Nanobody variants against a DUF2849 domain-containing protein

The target was a DUF2849 domain-containing protein from Rhodobacterales.

Target sequence: MARKFEPVVISANDLFDGRVIYLTGADEWVPHLNQAELITEEDHAKHRMAHALALSDRAVGVFLAPARPGPDGPVPGHPREAFRANGPSNYFHGKQAEA

Starting nanobody (numbered sequentially along the chain): EVKLVESGGGLVQPGGSLRLSCAASGFTVSERIMAWYRQTPGKQRDLVADILDSGSINYGDSVKGRFTISRDNTKNTVYLQMNSLKPEDTAVYYCTAIDGEKAGGPRQGYSWGQGTQVTVSS

Here is the predicted structure of the unmutated complex.
């Protein structure tokens, strides 16, 4: 039980319409959390994050969002991510909503 | 000023080998995530290989087992050794550096080289 890396997905906002988007294992940005690549290893997360930052010209605020496995793909790992995934961005006024 | 200069591209026969070099200045290659990408016309850039500041390495599926990324801290240079080259490896190869430490913000700076052409003629 030496390493406890909490699972994540890579998330961002679309530059032009502001909607929440997620990176799939096929390197596509999609609005559906359940299609995102669930990342369970820290070094893999670093590799995937570097890749997302290197290629994205329309994804702003790229970050690692907590997630957990679900029966139909990843689900939110934290209530803030559940709001972000399902609600309008106006719920999250201020700098934290812009991440 | 961050600067990356790729070299070593050229024309090679299938089954041949090339070694690409990426000479860096303005930062130390061991302090950043370094990567090689390639691009063919009309397609987005594909990850070829990257190396974390920790030394952890990842390869794209199509090159795994044939290509090797490495870095030489004394020359501040990153290499891509390409063996068993195939026509589908023909592309412009780019070196890049991710500046997550320097930027501190969400839109991290990327430094890209000018690219070096690799052509594998059948």
């Amino acid at each position: 039980m030496a390493r406890k890396f909490e699972p994540v997905v890579i998330s961002a906002n679309d530059l032009f319409d502001g909607r929440v988007i997620y990176l799939t294992g096929a390197d596509e940005w999609v609005p559906h959390l359940n299609q995102a690549e669930l990342i369970t290893e820290e070094d893999h997360a670093k590799h995937r994050m570097a890749h997302a930052l290197a290629l994205s010209d329309r994804a702003v605020g790229v970050f690692l969002a907590p997630a957990r496995p679900g029966p139909d793909g990843p689900v939110p790992g934290h209530p803030r991510e559940a709001f972000r995934a399902n609600g309008p961005s106006n719920y999250f006024h201020g700098k934290q909503a812009e991440a | 000023e961050v600067k990356l200069v790729e070299s070593g591209g050229g024309l090679v026969q299938p089954g041949g080998s090339l070694r690409l070099s990426c000479a860096a200045s303005g930062f130390t290659v061991s302090e950043r995530i370094m990567a090689w990408y390639r691009q063919t016309p009309g397609k987005q850039r594909d990850l070829v290989a990257d190396i974390l500041d920790s030394g952890s390495i990842n390869y794209g599926d199509s090159v795994k087992g044939r290509f090797t990324i490495s870095r030489d801290n004394t020359k501040n240079t990153v290499y891509l050794q390409m063996n068993s080259l195939k026509p589908e490896d023909t592309a412009v190869y780019y070196c890049t550096a991710i500046d997550g430490e320097k930027a501190g913000g969400p839109r991290q700076g990327y430094s890209w080289g000018q690219g070096t052409q690799v052509t594998v003629s059948s």

None of these binders was made or assayed, and all structures and effects on binding are predictions.

The first mutant carried Leu52Asn in the binder's CDR2, and the predicted effect was negative. Leu52 had rested against Asp43, Lys46 and His47 on a helix of the target. With asparagine there, the binder could not be placed reliably, so its new contacts were unknown. A polar amide was probably a poor substitute for leucine against the histidine ring and the lysine's carbon chain.

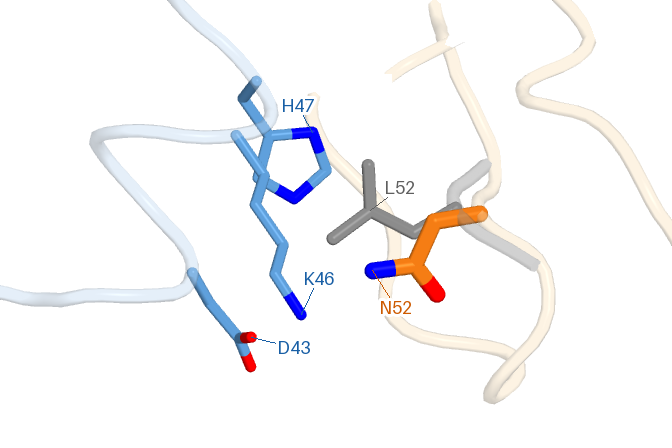
Leu52Asn laid onto the earlier pose, with the old side chain in gray, the new one in orange and target residues Asp43, Lys46 and His47 in blue. Throughout, dashed lines are the polar contacts of just the one model drawn; the text counts only contacts that most of the models share.

Leu52His, also made on the starting design, was computed to be unfavorable. It replaced the same leucine with a flat, polar ring, and no dependable bound structure emerged. The patch formed by the target's Asp43, Lys46 and His47 may have suited the shape of leucine as well as its nonpolar character.

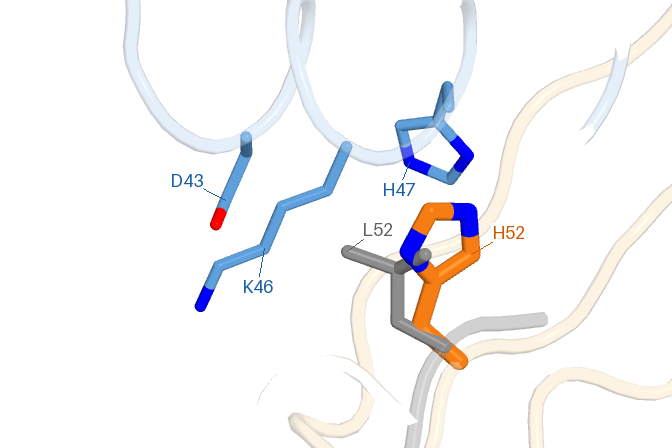
Leu52His overlaid on the earlier pose, beside the target's Asp43, Lys46 and His47.

Pairing Asn58Gly in CDR2 with Arg107Gly in CDR3 had a negative predicted effect. Asn58 had leaned on the target's His47, whereas Arg107 had no lasting contact, and the mutant's placement was uncertain. Glycine removes a side chain and loosens the backbone, so either swap could have contributed.

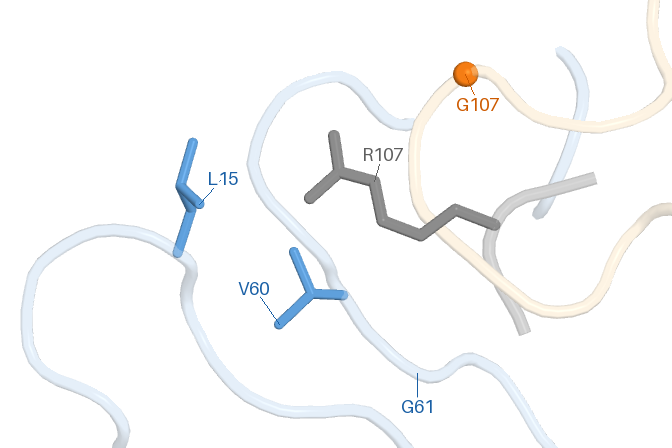
Arg107Gly superimposed on the earlier pose, with target residues Leu15, Val60 and Gly61.

The CDR2 double mutant Leu52His and Asn58Asp was computed to be unfavorable relative to the start. Both original residues had touched the target's His47, and the mutant gave no trustworthy pose. Since Leu52His had already done poorly alone, the result said little about a negative charge at position 58.

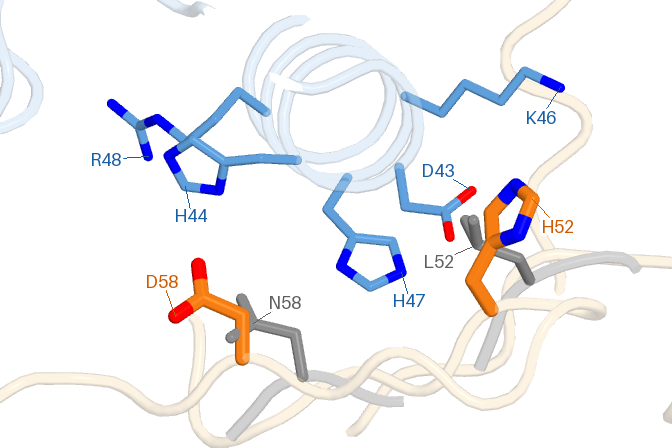
Leu52His and Asn58Asp with the target's Asp43, His44, Lys46, His47 and Arg48.

For Ile57Tyr in CDR2 together with Tyr110Phe in CDR3, the predicted effect was negative, and the starting design stayed in place. Ile57 had only grazed the target's His47, while Tyr110 had lain against its Ala54. One swap added bulk at the edge of the interface and the other removed a hydroxyl, but without a reliable pose their roles remained unclear.

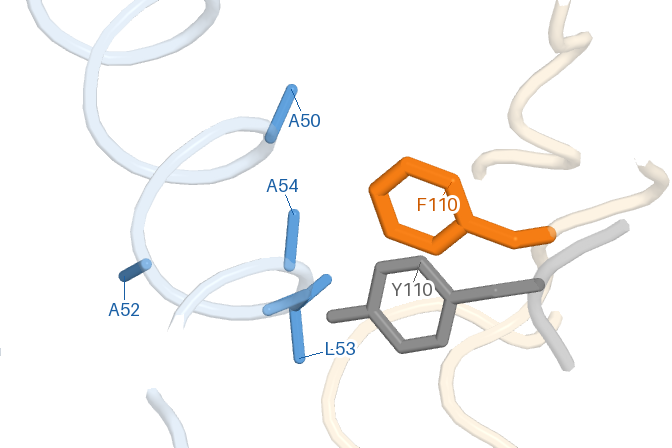
Tyr110Phe with target residues Ala50, Ala52, Leu53 and Ala54.

Gly105Pro and Arg107Leu, both in CDR3, were computed to be favorable as a pair, and this mutant became the best design so far. Neither position touched the target consistently before or after, so their contacts did not explain the gain, although the binder did move on the target. Proline restricts a backbone that glycine leaves flexible, and leucine in place of arginine removes a charge; either might have altered how the loop sat.

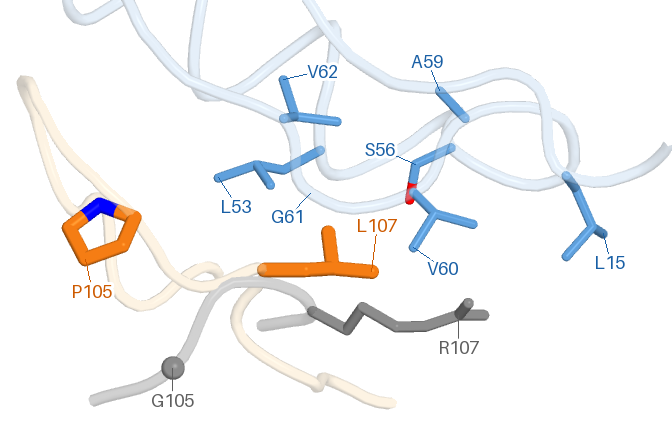
Gly105Pro and Arg107Leu with target residues including Leu15, Leu53, Val60, Gly61 and Val62.

On that background, the CDR3 swaps Gly104Tyr and Leu107Gln had a negative predicted effect and were dropped. The binder moved again, but neither the old nor the new residues held a persistent contact with the target. Any cause was probably indirect, such as a change in the loop's shape.

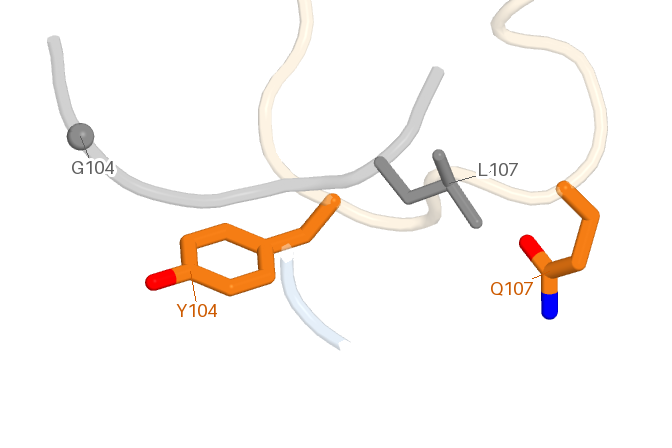
Gly104Tyr and Leu107Gln, with the old binder laid onto the new pose and no target residue near enough to draw.

The single swap Leu52Ile was computed to be unfavorable. In the best design so far, Leu52 lay against the target's Lys46 and His47, whereas the isoleucine mutant could not be positioned with confidence. Isoleucine is the same size and also nonpolar, but it branches closer to the backbone. Taken with the asparagine and histidine mutants, this suggested that the site needed leucine's shape and that hydrophobicity alone was not enough.

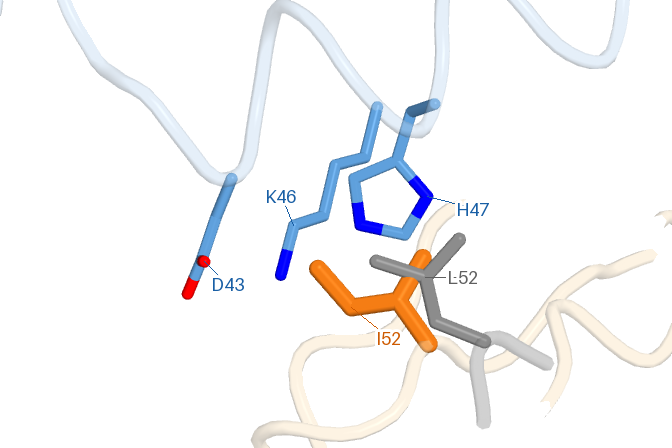
Leu52Ile beside the target's Asp43, Lys46 and His47.

With Asn58Ile in CDR2 and Pro105Ser in CDR3, the predicted effect was roughly neutral, and neither swap was kept. Ile58 met the target's His47 as asparagine had, and position 105 still had no regular partner. Elsewhere, the binder's Tyr37 lost touch with the target's Leu55. Unless the swaps offset each other, a nonpolar side chain could apparently stand in for Asn58.

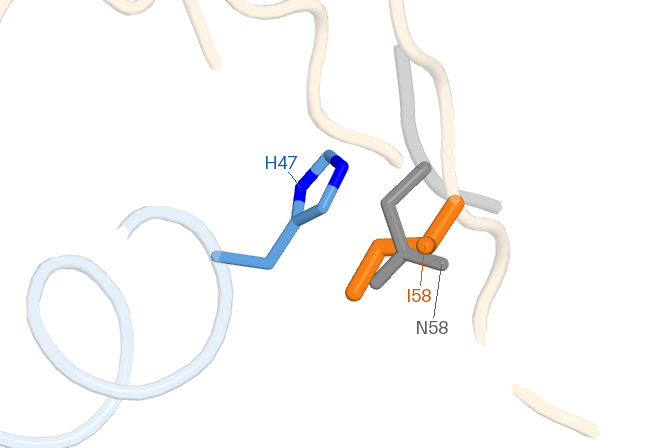
Asn58Ile next to the target's His47.

Gly100Phe in CDR3 had a large positive predicted effect and gave the new best design so far. Glycine had made no stable contact, whereas the phenyl ring reached the target's Glu42, Lys46 and Leu64. It probably filled an open space, covering the leucine and the carbon stems of the two charged residues. The binder also settled differently, and its Ile33 moved from the target's Ala50 to Lys46. Framework residue Tyr37 gave up its hydrogen bond and packing with the target's His51, bonding instead to the backbone of Ala50 and lying against Leu53. Some of the gain may have come from this rearrangement.

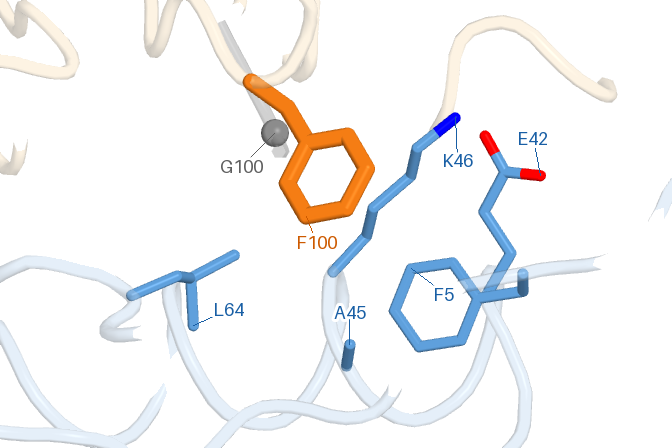
Gly100Phe with the target's Phe5, Glu42, Ala45, Lys46 and Leu64, the old binder laid onto the new pose.

Ser56Met and Asn58Thr, combined in CDR2, were computed to be unfavorable. Ser56 had formed a hydrogen bond with the target's His47, but methionine only brushed that residue and Asp43. Thr58 kept the packing on His47 and added a hydrogen bond to it, while the binder's Ser54 lost its bond to the target's Asp43. The new bond seemingly did not make up for disturbing the two serines.

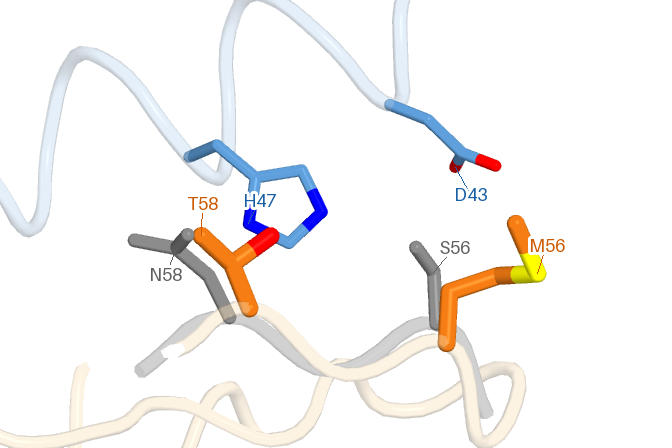
Ser56Met and Asn58Thr with target residues Asp43 and His47.

Thr96Arg, at the base of CDR3, was computed to be about neutral and was not carried forward. Threonine had made only glancing contact with the target's Leu53, and arginine found no steady partner. The binder's Gln44 lost a hydrogen bond to the backbone of target Ala54, and its Tyr110 came away from target Leu53, with no evident net cost.

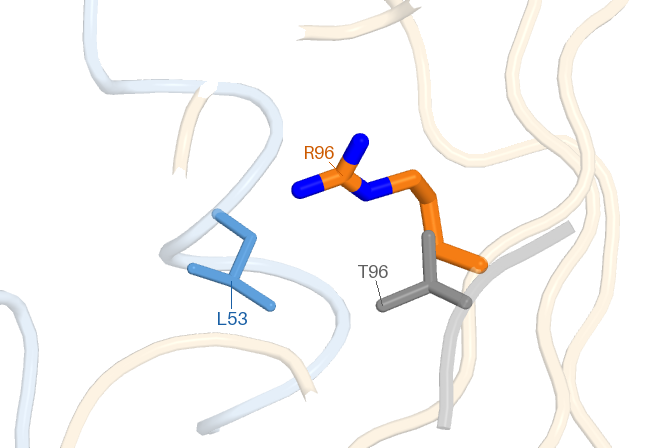
Thr96Arg with the target's Leu53.

The predicted effect of Ile98Tyr with Tyr110Lys, both in CDR3, was strongly negative. Ile98 had sat on the target's Ala50 and Leu53, and tyrosine reached Met49 as well. Tyr110 had covered the target's Met49 and Leu53 and bonded to the backbone of Val62; lysine instead bonded to the backbone of Ala50 and lay along Leu53 and Ala54. The binder shifted, its Tyr37 returned to the target's His51, and its Gln44 lost the bond to target Ala54. Crowding at position 98 or loss of the ring at 110 could have undone the arrangement that came with Phe100.

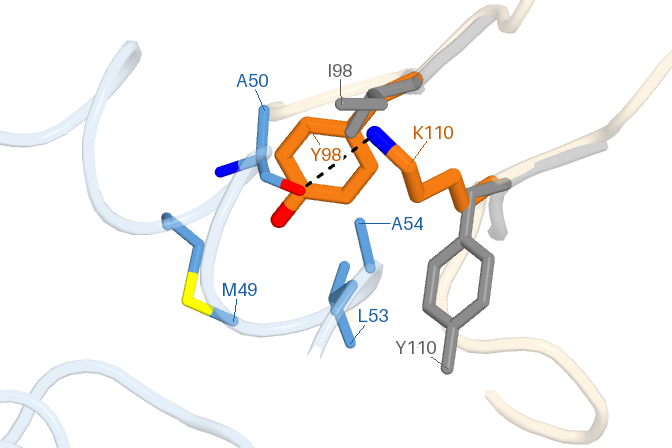
Ile98Tyr and Tyr110Lys with the target's Met49, Ala50, Leu53 and Ala54, the old binder overlaid on the new pose.

Leu107Arg restored the starting residue at this CDR3 position and left predicted binding about unchanged, so leucine stayed. Neither side chain engaged the target steadily. The binder's Lys102 gained contact with target Val8, and its Pro105 with target Gly61 and Phe63, while its Phe100 left target Leu64 and its Gln44 left target Ala54 and Asp57. These changes may have balanced out, and leucine at 107 did not appear essential on this background.

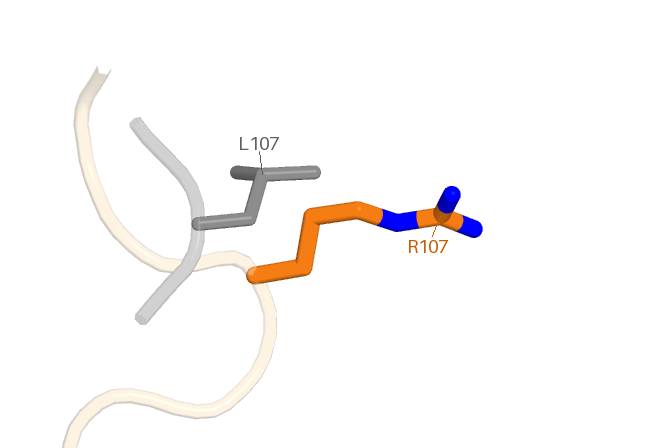
Leu107Arg, with the old binder superimposed on the new pose and no target residue within drawing range.

Phe100Val and Pro106Glu in CDR3 were together computed to be favorable, and both entered the best design so far. Valine kept the contacts with the target's Lys46 and Leu64 and exchanged Glu42 for Met49. Pro106 had rested on the target's Phe63; glutamate instead formed a salt bridge with its Arg80, while the binder's Pro105 took up the Phe63 contact. Binder Tyr110 also gained packing against target Val62. The loop seemed to have added a charge pair while retaining its nonpolar contacts, although neither swap was examined alone.

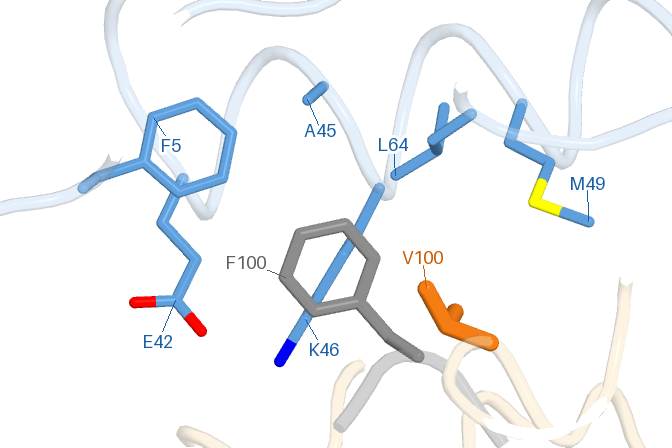
Phe100Val with target residues Phe5, Glu42, Ala45, Lys46, Met49 and Leu64.

Ile33Trp in CDR1 plus Tyr110Ser in CDR3 had a negative predicted effect, and the pair was not kept. Tryptophan extended the contact at position 33 from the target's Lys46 to Met49 and Ala50 as well. Serine lost tyrosine's packing on the target's Leu53 and Val62, and bonded to the backbone of Ala54 instead of Val62. As the binder moved, its Tyr37 again went back to the target's His51. The resemblance to the Tyr110Lys mutant suggested that Tyr110 helped hold the pose, though both mutants also introduced a bulky residue elsewhere.

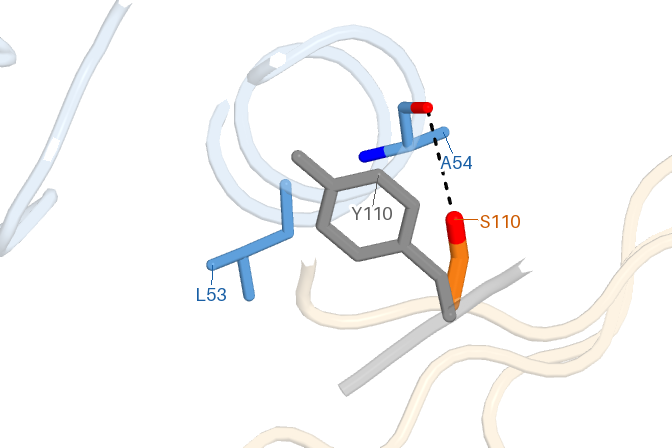
Tyr110Ser with the target's Leu53 and Ala54, the old binder laid onto the new pose.

The best design overall was the mutant that added Phe100Val and Pro106Glu. It differed from the start by Gly100Val, Gly105Pro, Pro106Glu and Arg107Leu, its predicted binding was far better, and its interface was modelled with confidence.

Final sequence: EVKLVESGGGLVQPGGSLRLSCAASGFTVSERIMAWYRQTPGKQRDLVADILDSGSINYGDSVKGRFTISRDNTKNTVYLQMNSLKPEDTAVYYCTAIDVEKAGPELQGYSWGQGTQVTVSS

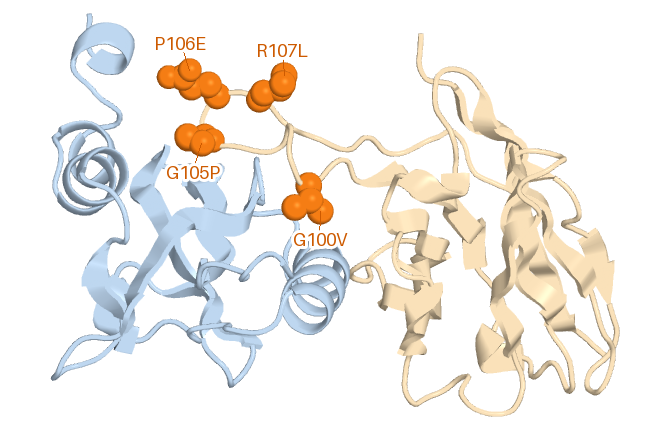
The whole final complex, with the target in pale blue, the binder in pale orange and the side chains that differ from the start as orange spheres.

Against this target, the predictions favored a binder that covered the helix from Asp43 to Leu55 and extended CDR3 to Val62, Phe63 and Leu64. The clearest gain came from a hydrophobic side chain at binder position 100, against target Lys46 and Leu64: phenylalanine served, as did valine alongside an acidic residue at 106 paired with target Arg80. The binder's aliphatic Ile98 and aromatic Tyr37, Tyr110 and Trp112 gathered around target Leu53, with both tyrosines bonding to the target's backbone. In CDR2, the predictions favored leucine at 52 and small polar neighbors, with Asp50 and Ser56 bonded to target His47, Ser54 to target Asp43 and Asp53 paired with target Lys46. Several of these residues were never varied, so their roles were inferred from the modelled contacts alone.

The predictions argued against replacing the binder's Leu52, even with isoleucine. Less firmly, because the swaps came in pairs, they disfavored replacing Tyr110, removing the side chain at 58, or adding bulk at 33, 56, 57, 98 or 104. Arginine at 96 or 107 made little predicted difference when introduced alone.